# Side-chain substitutions in a minibinder against a DUF4426 protein

The target is a DUF4426 domain-containing protein from Gammaproteobacteria.

Target sequence: MNNKIYLSTVLALGLSALSFTSHASELDQYLQQKQIIDAEYKIKNTTGLNEILNIISVEDSRTLPYQVDQNTIIEQMQLFADRVEVKGLISSPDFEQFAQDVGHSEVKKIMKKNLLQNCEMIFEHQFQRVNPYRIELQLSSAQQQYQLQLKNSECQF

Starting binder sequence: PESLEEIAKELKKGAGLRLTRSVAERARKKIAYVLRSLYGEAFIEWLVRRSGSGEGVEEALERLLREHRREIEEMKREIEEMRREALEAFERQ

Here is the predicted structure of the unmutated complex.
Amino acid sequence: MNNKIYLSTVLALGLSALSFTSHASELDQYLQQKQIIDAEYKIKNTTGLNEILNIISVEDSRTLPYQVDQNTIIEQMQLFADRVEVKGLISSPDFEQFAQDVGHSEVKKIMKKNLLQNCEMIFEHQFQRVNPYRIELQLSSAQQQYQLQLKNSECQF
Amino acid sequence: PESLEEIAKELKKGAGLRLTRSVAERARKKIAYVLRSLYGEAFIEWLVRRSGSGEGVEEALERLLREHRREIEEMKREIEEMRREALEAFERQ
């Protein structure tokens, strides 16, 4: 029973050992081609960047809400020139009991600690590393809302 | 330089739409990965203690990773394939 319920968490922990290169992404290259960012990935056209990222976000919205695993759903995701905003739902009764046992403040600290371990995954594009950028998470459970932020300045690349 | 209207039209058809979808799918899957990792070992440790098995968290994690090795390898391949397909589609443009 426990193995099937928590498979997605185990898979995420196992994949944390994956090495992701710090190369220019396909999006970085497209943005450079359109002169939205320069050769050093500095944003030169913020309005254009927001428009392109909105088109991508709208296309992604066709697949939302997205079931991440048995515990978590992505309800909304929006990319901006200076941030990514994510709204998620935590639907696990086990998580609710965990949060009650540990305390909501401690759960938020755990989430922030683990968020910090994903800097390269979160800021996968060079334009997200070179310019001020952040991720904003709003995670709602049955009993609590967790608001988390991570700025790229908190990361080491 | 192209106008924003021209760029928007480009991204909604042909190779541009494939790029848009690839970037969107990768972003969603990476955010999904991040969300799966947020609870971390603390949640797994809590679950193991509730089970009453006496198994340590590190032992439970190693066992579960072994039991699901094929699924982990499949997920790795899927991520890499999506990256390659997006690059190839963009280069053919």
């Amino acid at each position: 029973m426990n193995n099937k319920i928590y498979l997605s968490t185990v898979l995420a922990l196992g994949l944390s050992a994956l090495s992701f290169t710090s190369h220019a992404s396909e999006l970085d290259q497209y943005l450079q081609q359109k002169q939205i960012i320069d050769a050093e990935y500095k944003i030169k056209n913020t309005t254009g960047l927001n428009e392109i990222l909105n088109i991508i976000s709208v296309e992604d919205s066709r697949t939302l809400p997205y079931q991440v695993d048995q515990n978590t759903i992505i309800e909304q995701m929006q990319l901006f020139a200076d941030r990514v905003e994510v709204k998620g739902l935590i639907s696990s009764p086990d998580f609710e009991q965990f949060a009650q046992d540990v305390g909501h403040s401690e759960v938020k600290k755990i989430m922030k600690k683990n968020l910090l371990q994903n800097c390269e995954m979160i800021f996968e594009h060079q334009f997200q590393r070179v310019n001020p950028y952040r991720i904003e998470l709003q995670l709602s459970s049955a009993q609590q809302q967790y608001q988390l932020q991570l700025k790229n300045s908190e990361c080491q690349f | 330089p192209e106008s924003l209207e021209e760029i928007a039209k480009e991204l909604k058809k042909g190779a541009g739409l494939r790029l848009t979808r690839s970037v969107a799918e990768r972003a969603r899957k990476k955010i999904a990965y991040v969300l799966r990792s947020l609870y971390g070992e603390a949640f797994i440790e809590w679950l193991v203690r509730r089970s009453g098995s006496g198994e340590g968290v590190e032992e439970a994690l190693e066992r579960l990773l072994r039991e699901h090795r094929r699924e982990i390898e499949e997920m790795k391949r899927e991520i890499e394939e999506m990256r390659r397909e997006a690059l190839e589609a963009f280069e053919r443009q």

All structures and effects on binding described here are computed, not measured.

## The target's N-terminal stretch and the binder's long second helix

The first mutant changes S to T at position 22 and L to M at position 61, and is predicted to be neutral. In binder helix 2, T22 only grazes target E26, which the serine hydrogen-bonded. In helix 3, M61 lies against target K4 instead of V10 as the pose shifts. The starting design remains the incumbent.

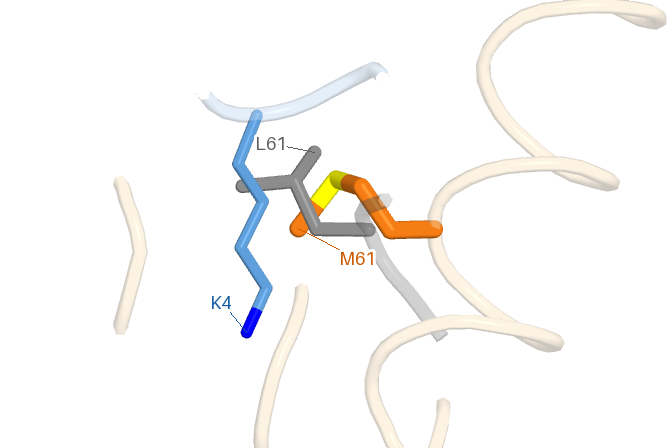
L to M at position 61 near target K4, with the old binder laid onto the new pose; in close-ups the old side chain is gray, the new one orange and target residues blue. Each close-up shows one of several predicted models, with close polar atoms joined by dashes; a bond that most other predictions lack is treated as absent in the text.

Changing S to Q at position 37, A to S at position 42 and I to L at position 79 makes no appreciable difference to predicted binding. Q37 preserves the hydrogen bond to target N118 and reaches target A12. S42 trades target I110 for F98, and L79 trades target F20 for L15 and L18. None is kept.

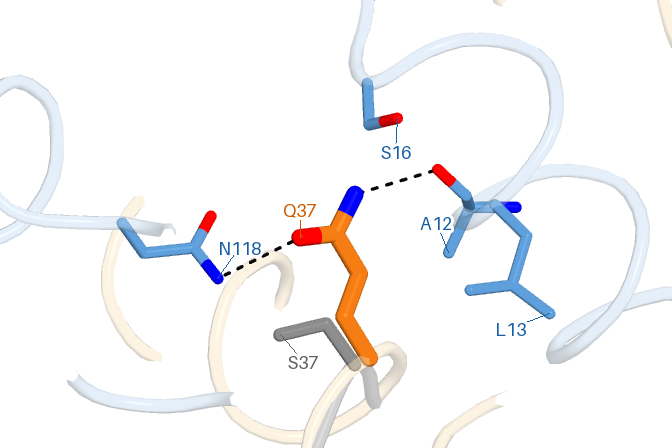
S to Q at position 37, with target A12, L13, S16 and N118.

With L to E at position 11, R to M at position 36 and A to T at position 42, the modelled interaction gets stronger. E11, in helix 1, gives up the leucine's contacts with target Y30, I52 and I55. M36 stays against target V68 but loses the arginine's hydrogen bond to that backbone and its contact with target S8. T42 touches target F98 as well as I110. No single substitution can take the credit here, and all three pass into the new incumbent.

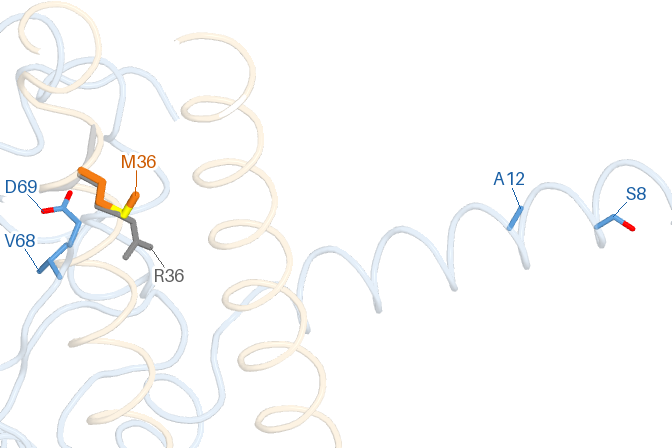
R to M at position 36, with target S8, A12, V68 and D69.

## Helix 2 along the target's strands and flanking helices

A mutant with R to K at position 28, K to E at position 30 and Y to F at position 39 is predicted to bind about as well as the incumbent, which stays. K28 still hydrogen-bonds to target T63, while E30 replaces a salt bridge to target E124 with a like-charge pairing. F39 loses the hydrogen bond to target T72 but still meets target I90, F95 and M111, suggesting that the ring matters more than the hydroxyl.

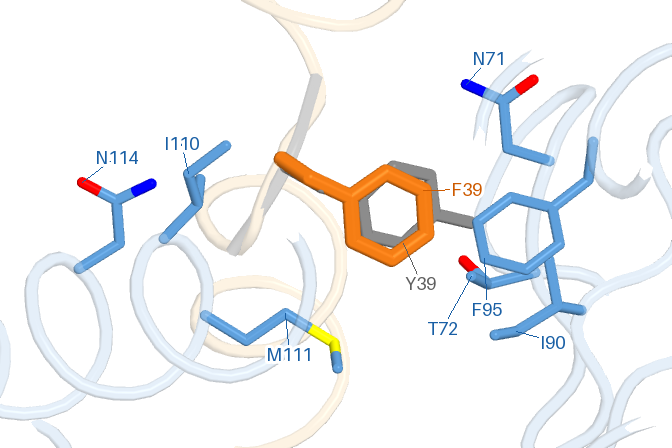
Y to F at position 39, with target T72, I90, F95 and M111.

Combining L to M at position 4 with R to K at position 28 and K to E at position 30 is predicted to be neutral. Neither residue at position 4 holds a steady contact. K28 again adds target L64 and M77, and E30 again sits beside target E124. Either that salt bridge is worth little or other changes offset its loss. The incumbent stands.

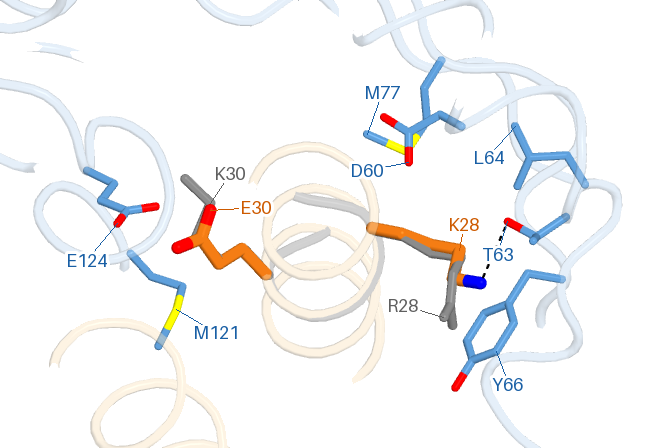
R to K at position 28 and K to E at position 30, with target T63, L64, Y66, M77, M121 and E124.

Next come L to I at position 19, Y to F at position 33 and L to I at position 47, which leave the modelled interaction about as strong and are dropped. I19 adds target L27 to its contacts with E26 and Y30, F33 rests on target M121 as the tyrosine did, and I47 lets go of target D94. These substitutions largely conserve size and hydrophobicity, which may explain the tolerance.

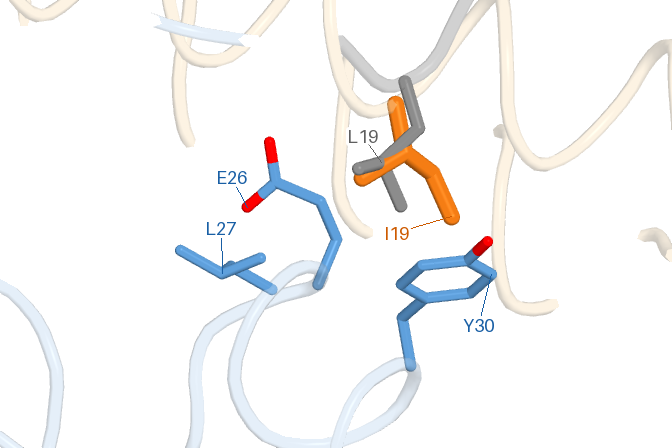
L to I at position 19, with target E26, L27 and Y30.

Substituting V to E at position 23, I to E at position 79 and F to H at position 90 is predicted to impair binding severely. E23 brings a negative charge into the nonpolar contact with target L27 and I56, close to target E26, although it hydrogen-bonds to target H125. E79 leaves target M121 and lies near target E124. H90 hydrogen-bonds to target Q29 but loses the phenylalanine's contacts with target Y30 and Q33. Repulsion and lost hydrophobic packing probably both contribute, and the mutant is rejected.

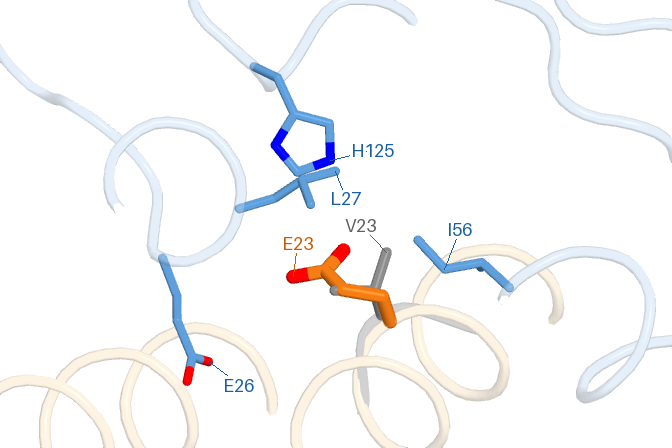
V to E at position 23, with target E26, L27, I56 and H125.

The mutant carrying R to K at position 28, L to A at position 35 and L to H at position 38 is predicted to bind worse and is discarded. A35 loses target I74 and L139 and only brushes T72. The more polar H38 keeps target M111 but loses L115 and the backbone hydrogen bond to N114. K28 retains target T63 and Y66 and has appeared in neutral mutants, so losing the leucines is the likelier cause.

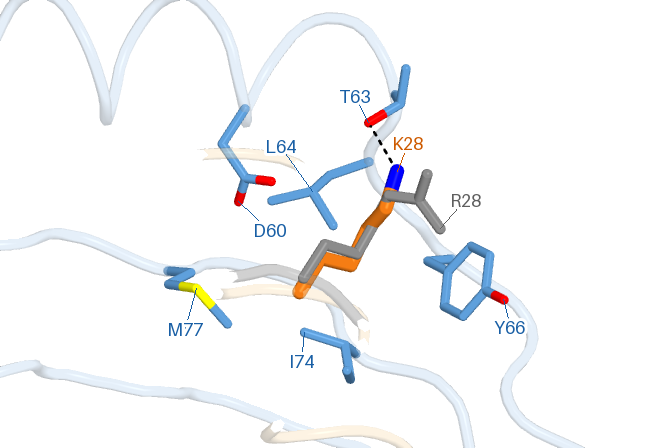
R to K at position 28, with target D60, T63 and Y66.

## Helix 1 and the charged edges of the interface

Changing E to L at position 11 and T to A at position 42 is predicted to improve binding. L11 regains target Y30, I52 and I55, and its neighbours follow: binder E2 forms a salt bridge with target K34, and binder L4 meets target G48. A42 touches target F98 and I110 just as the threonine did. The gain therefore plausibly comes from leucine seating helix 1 on a hydrophobic patch, though the two substitutions are not separated. This becomes the incumbent, retaining only M36 from the earlier trio.

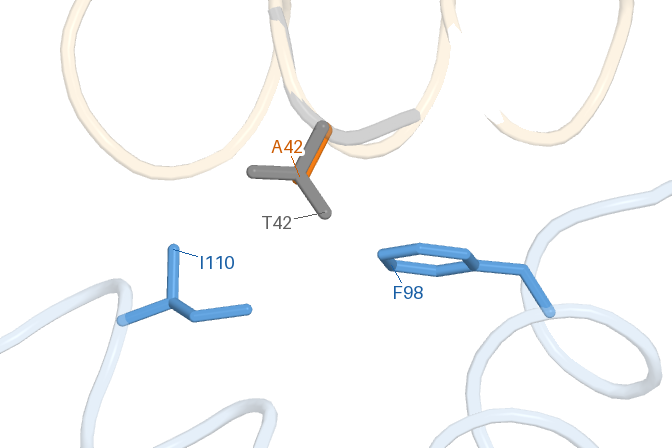
T to A at position 42, with target F98 and I110.

Predicted binding hardly moves with E to L at position 10 and L to R at position 47. L10 forfeits a hydrogen bond to target Y30 and a salt bridge to target K34, while R47 turns a packing contact with target D94 into a salt bridge. The effects may cancel, or both may be small. Neither substitution is adopted.

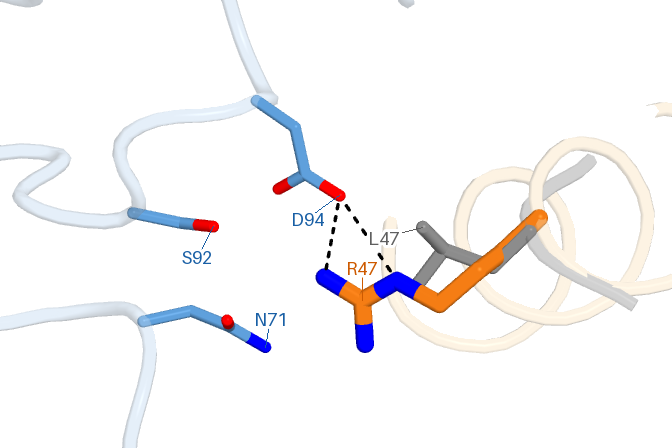
L to R at position 47, with target N71, S92 and D94.

R to M at position 50, R to Q at position 83 and E to D at position 91 are together predicted to be neutral, and the incumbent holds. M50 cannot form the salt bridge with target D94. Q83 exchanges a salt bridge with target E124 for a hydrogen bond and loses target H23 and S25. The shorter D91 no longer hydrogen-bonds to target Q29. These polar links seem dispensable, perhaps because water competes for the same groups.

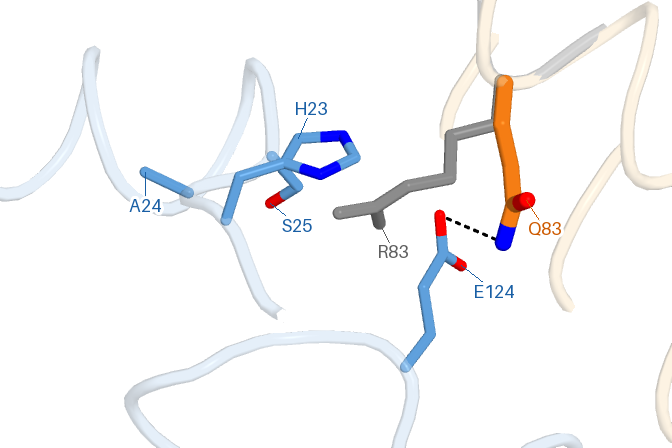
R to Q at position 83, with target H23, S25 and E124.

The modelled interaction is essentially unchanged by L to Y at position 4, A to V at position 8 and K to E at position 30. Y4 meets target E51 instead of G48, and V8 sits more firmly on target I55, though binder K12 and T20 lose that residue. E30 once more faces target E124 without an evident penalty. Nothing carries forward.

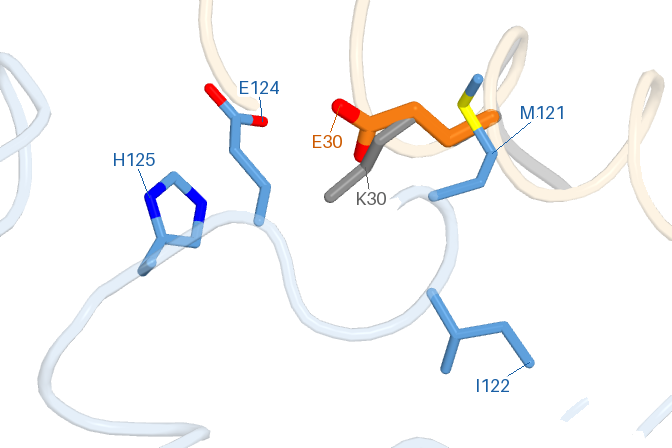
K to E at position 30, with target M121 and E124.

## From the target's I55 helix to its F95 patch

A mutant with R to E at position 28 and F to L at position 43 is predicted to bind much like the incumbent and does not replace it. E28 puts a like charge where the salt bridge to target D60 was, yet keeps the hydrogen bond to target T63. L43 retains target D94 and F98 but loses N71, S92 and F95. The contacts do not explain why these losses cost so little.

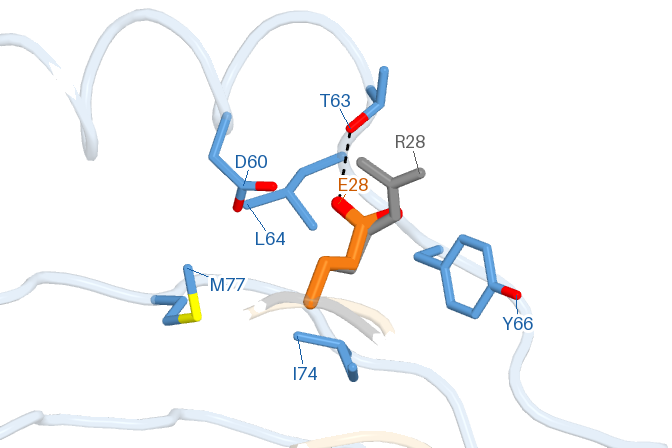
R to E at position 28, with target D60, T63 and Y66.

Changing T to V at position 20 and R to K at position 83 has no clear predicted effect, so neither is kept. Valine has nearly the shape of threonine and meets the same target residues, I55, I56 and E59. K83 still touches target E124 but loses the salt bridge and the hydrogen bond to the target H23 backbone, again suggesting that the arginine is optional.

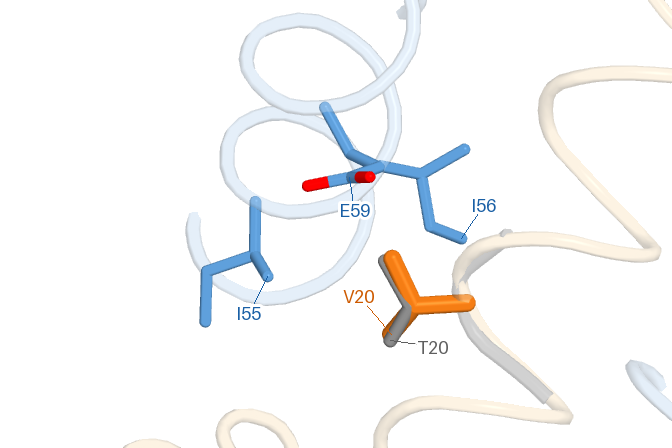
T to V at position 20, with target I55, I56 and E59.

With E to R at position 10, L to A at position 11 and A to L at position 86, the modelled interaction gets weaker, and the incumbent stays. R10 places a positive charge near target K34 where there was a salt bridge. A11 falls short of target Y30, I52 and I55, and binder I7 loses target Y30 and K34. L86 touches target E26 as the alanine did. A loosened helix 1 is the likely explanation, with positions 10 and 11 both under suspicion.

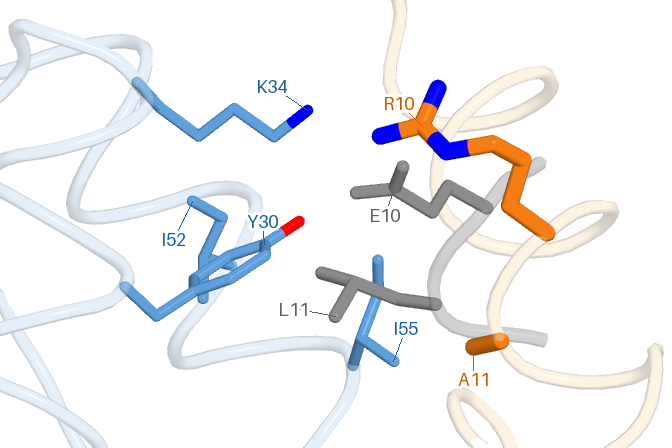
L to A at position 11 and E to R at position 10, with target Y30, K34, I52 and I55.

A to K at position 24 paired with R to Q at position 28 is predicted to be neutral. K24 gains a salt bridge with target E59 and hydrogen bonds to its backbone and to target S61. Q28 keeps target T63 and trades target D60 and Y66 for L64 and M77. The new polar contacts bring no net benefit, and the mutant is set aside.

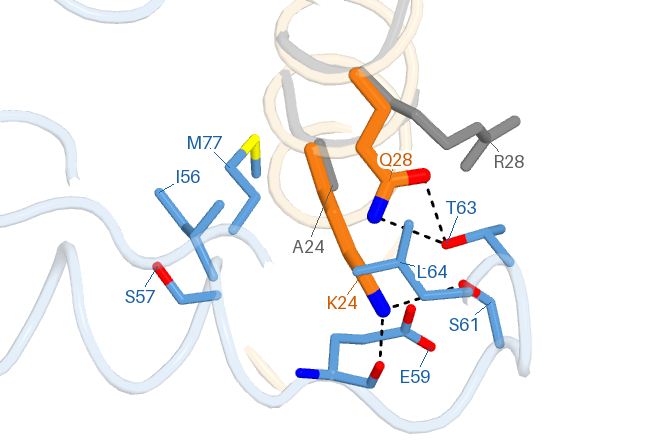
R to Q at position 28 and A to K at position 24, with target E59, S61, T63, L64 and M77.

Predicted binding also stays level with L to Y at position 17, R to V at position 28 and S to H at position 37. Y17 gains a hydrogen bond to target E59. V28 gives up the arginine's polar bonds but lies against target D60, L64, Y66 and M77. H37 keeps the hydrogen bond to target N114, which uses the backbone and so needs no particular side chain. The incumbent is retained.

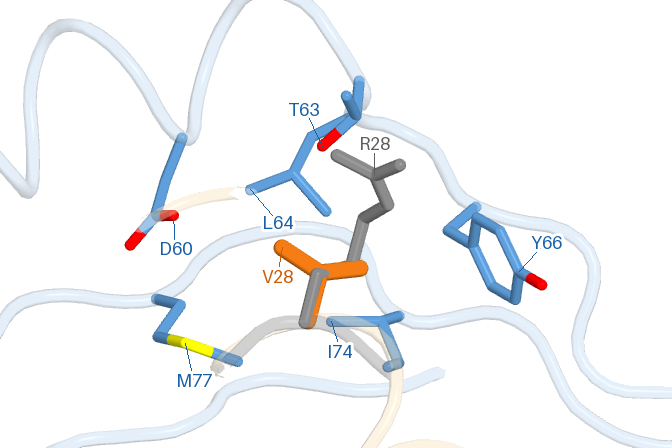
R to V at position 28, with target D60, L64, Y66 and M77.

The combination of A to K at position 8, L to R at position 11 and Y to A at position 39 is predicted to be deleterious and is not kept. Neither K8 nor R11 makes a steady contact, and binder E2 and L4 lose their partners too. A39 loses target T72 and I90 and merely skims target F95 and M111. Two hydrophobic anchors go at once, so the cost cannot be assigned to either.

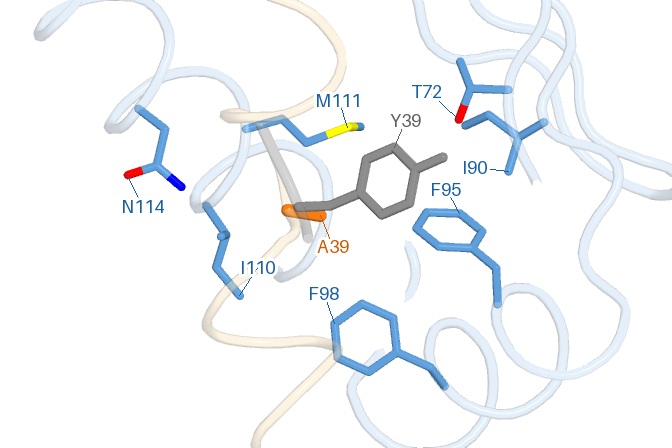
Y to A at position 39, with target T72, I90, F95 and M111.

## The interface as a whole

The best design overall is the incumbent obtained by restoring L11 and A42.

Final binder sequence: PESLEEIAKELKKGAGLRLTRSVAERARKKIAYVLMSLYGEAFIEWLVRRSGSGEGVEEALERLLREHRREIEEMKREIEEMRREALEAFERQ

It differs from the start only by R to M at position 36, yet is predicted to bind far better, with a confidently modelled interface. This comparison isolates the methionine. An uncharged side chain may suit target V68 better than arginine does. The binder's contacts with the target's N-terminal stretch around Y6 to F20 also disappear, so the local contact may not be the whole explanation.

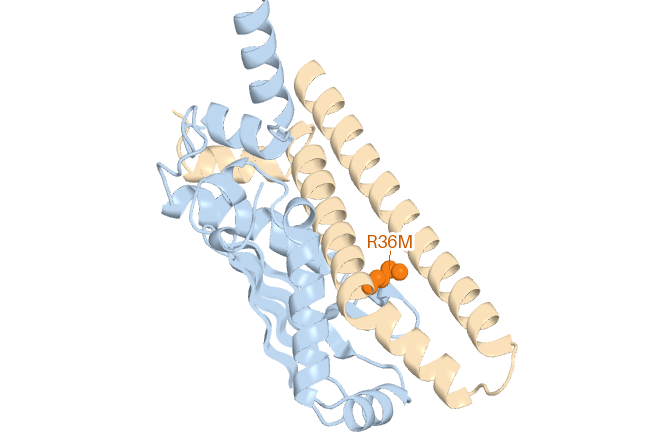
The final complex, with the target pale blue, the binder pale orange and the side chain that differs from the start as orange spheres.

The predictions favor a binder held by hydrophobic side chains, with methionine at position 36 against target V68. Although the other positions were only changed in combination, the results point to leucine at 11 for target Y30, I52 and I55, leucines at 35 and 38 for target I74, L139, M111 and L115, and an aromatic ring at 39 for target I90 and F95. They also favor keeping V23, I79 and F90 nonpolar.

Binder position 28 accepts basic, acidic, polar and nonpolar residues, and salt bridges from positions 30, 50 and 83 appear expendable. What the predictions disfavor is shrinking the hydrophobic anchors or making them polar or charged, especially where an acid would replace a nonpolar side chain near target E26 or E124.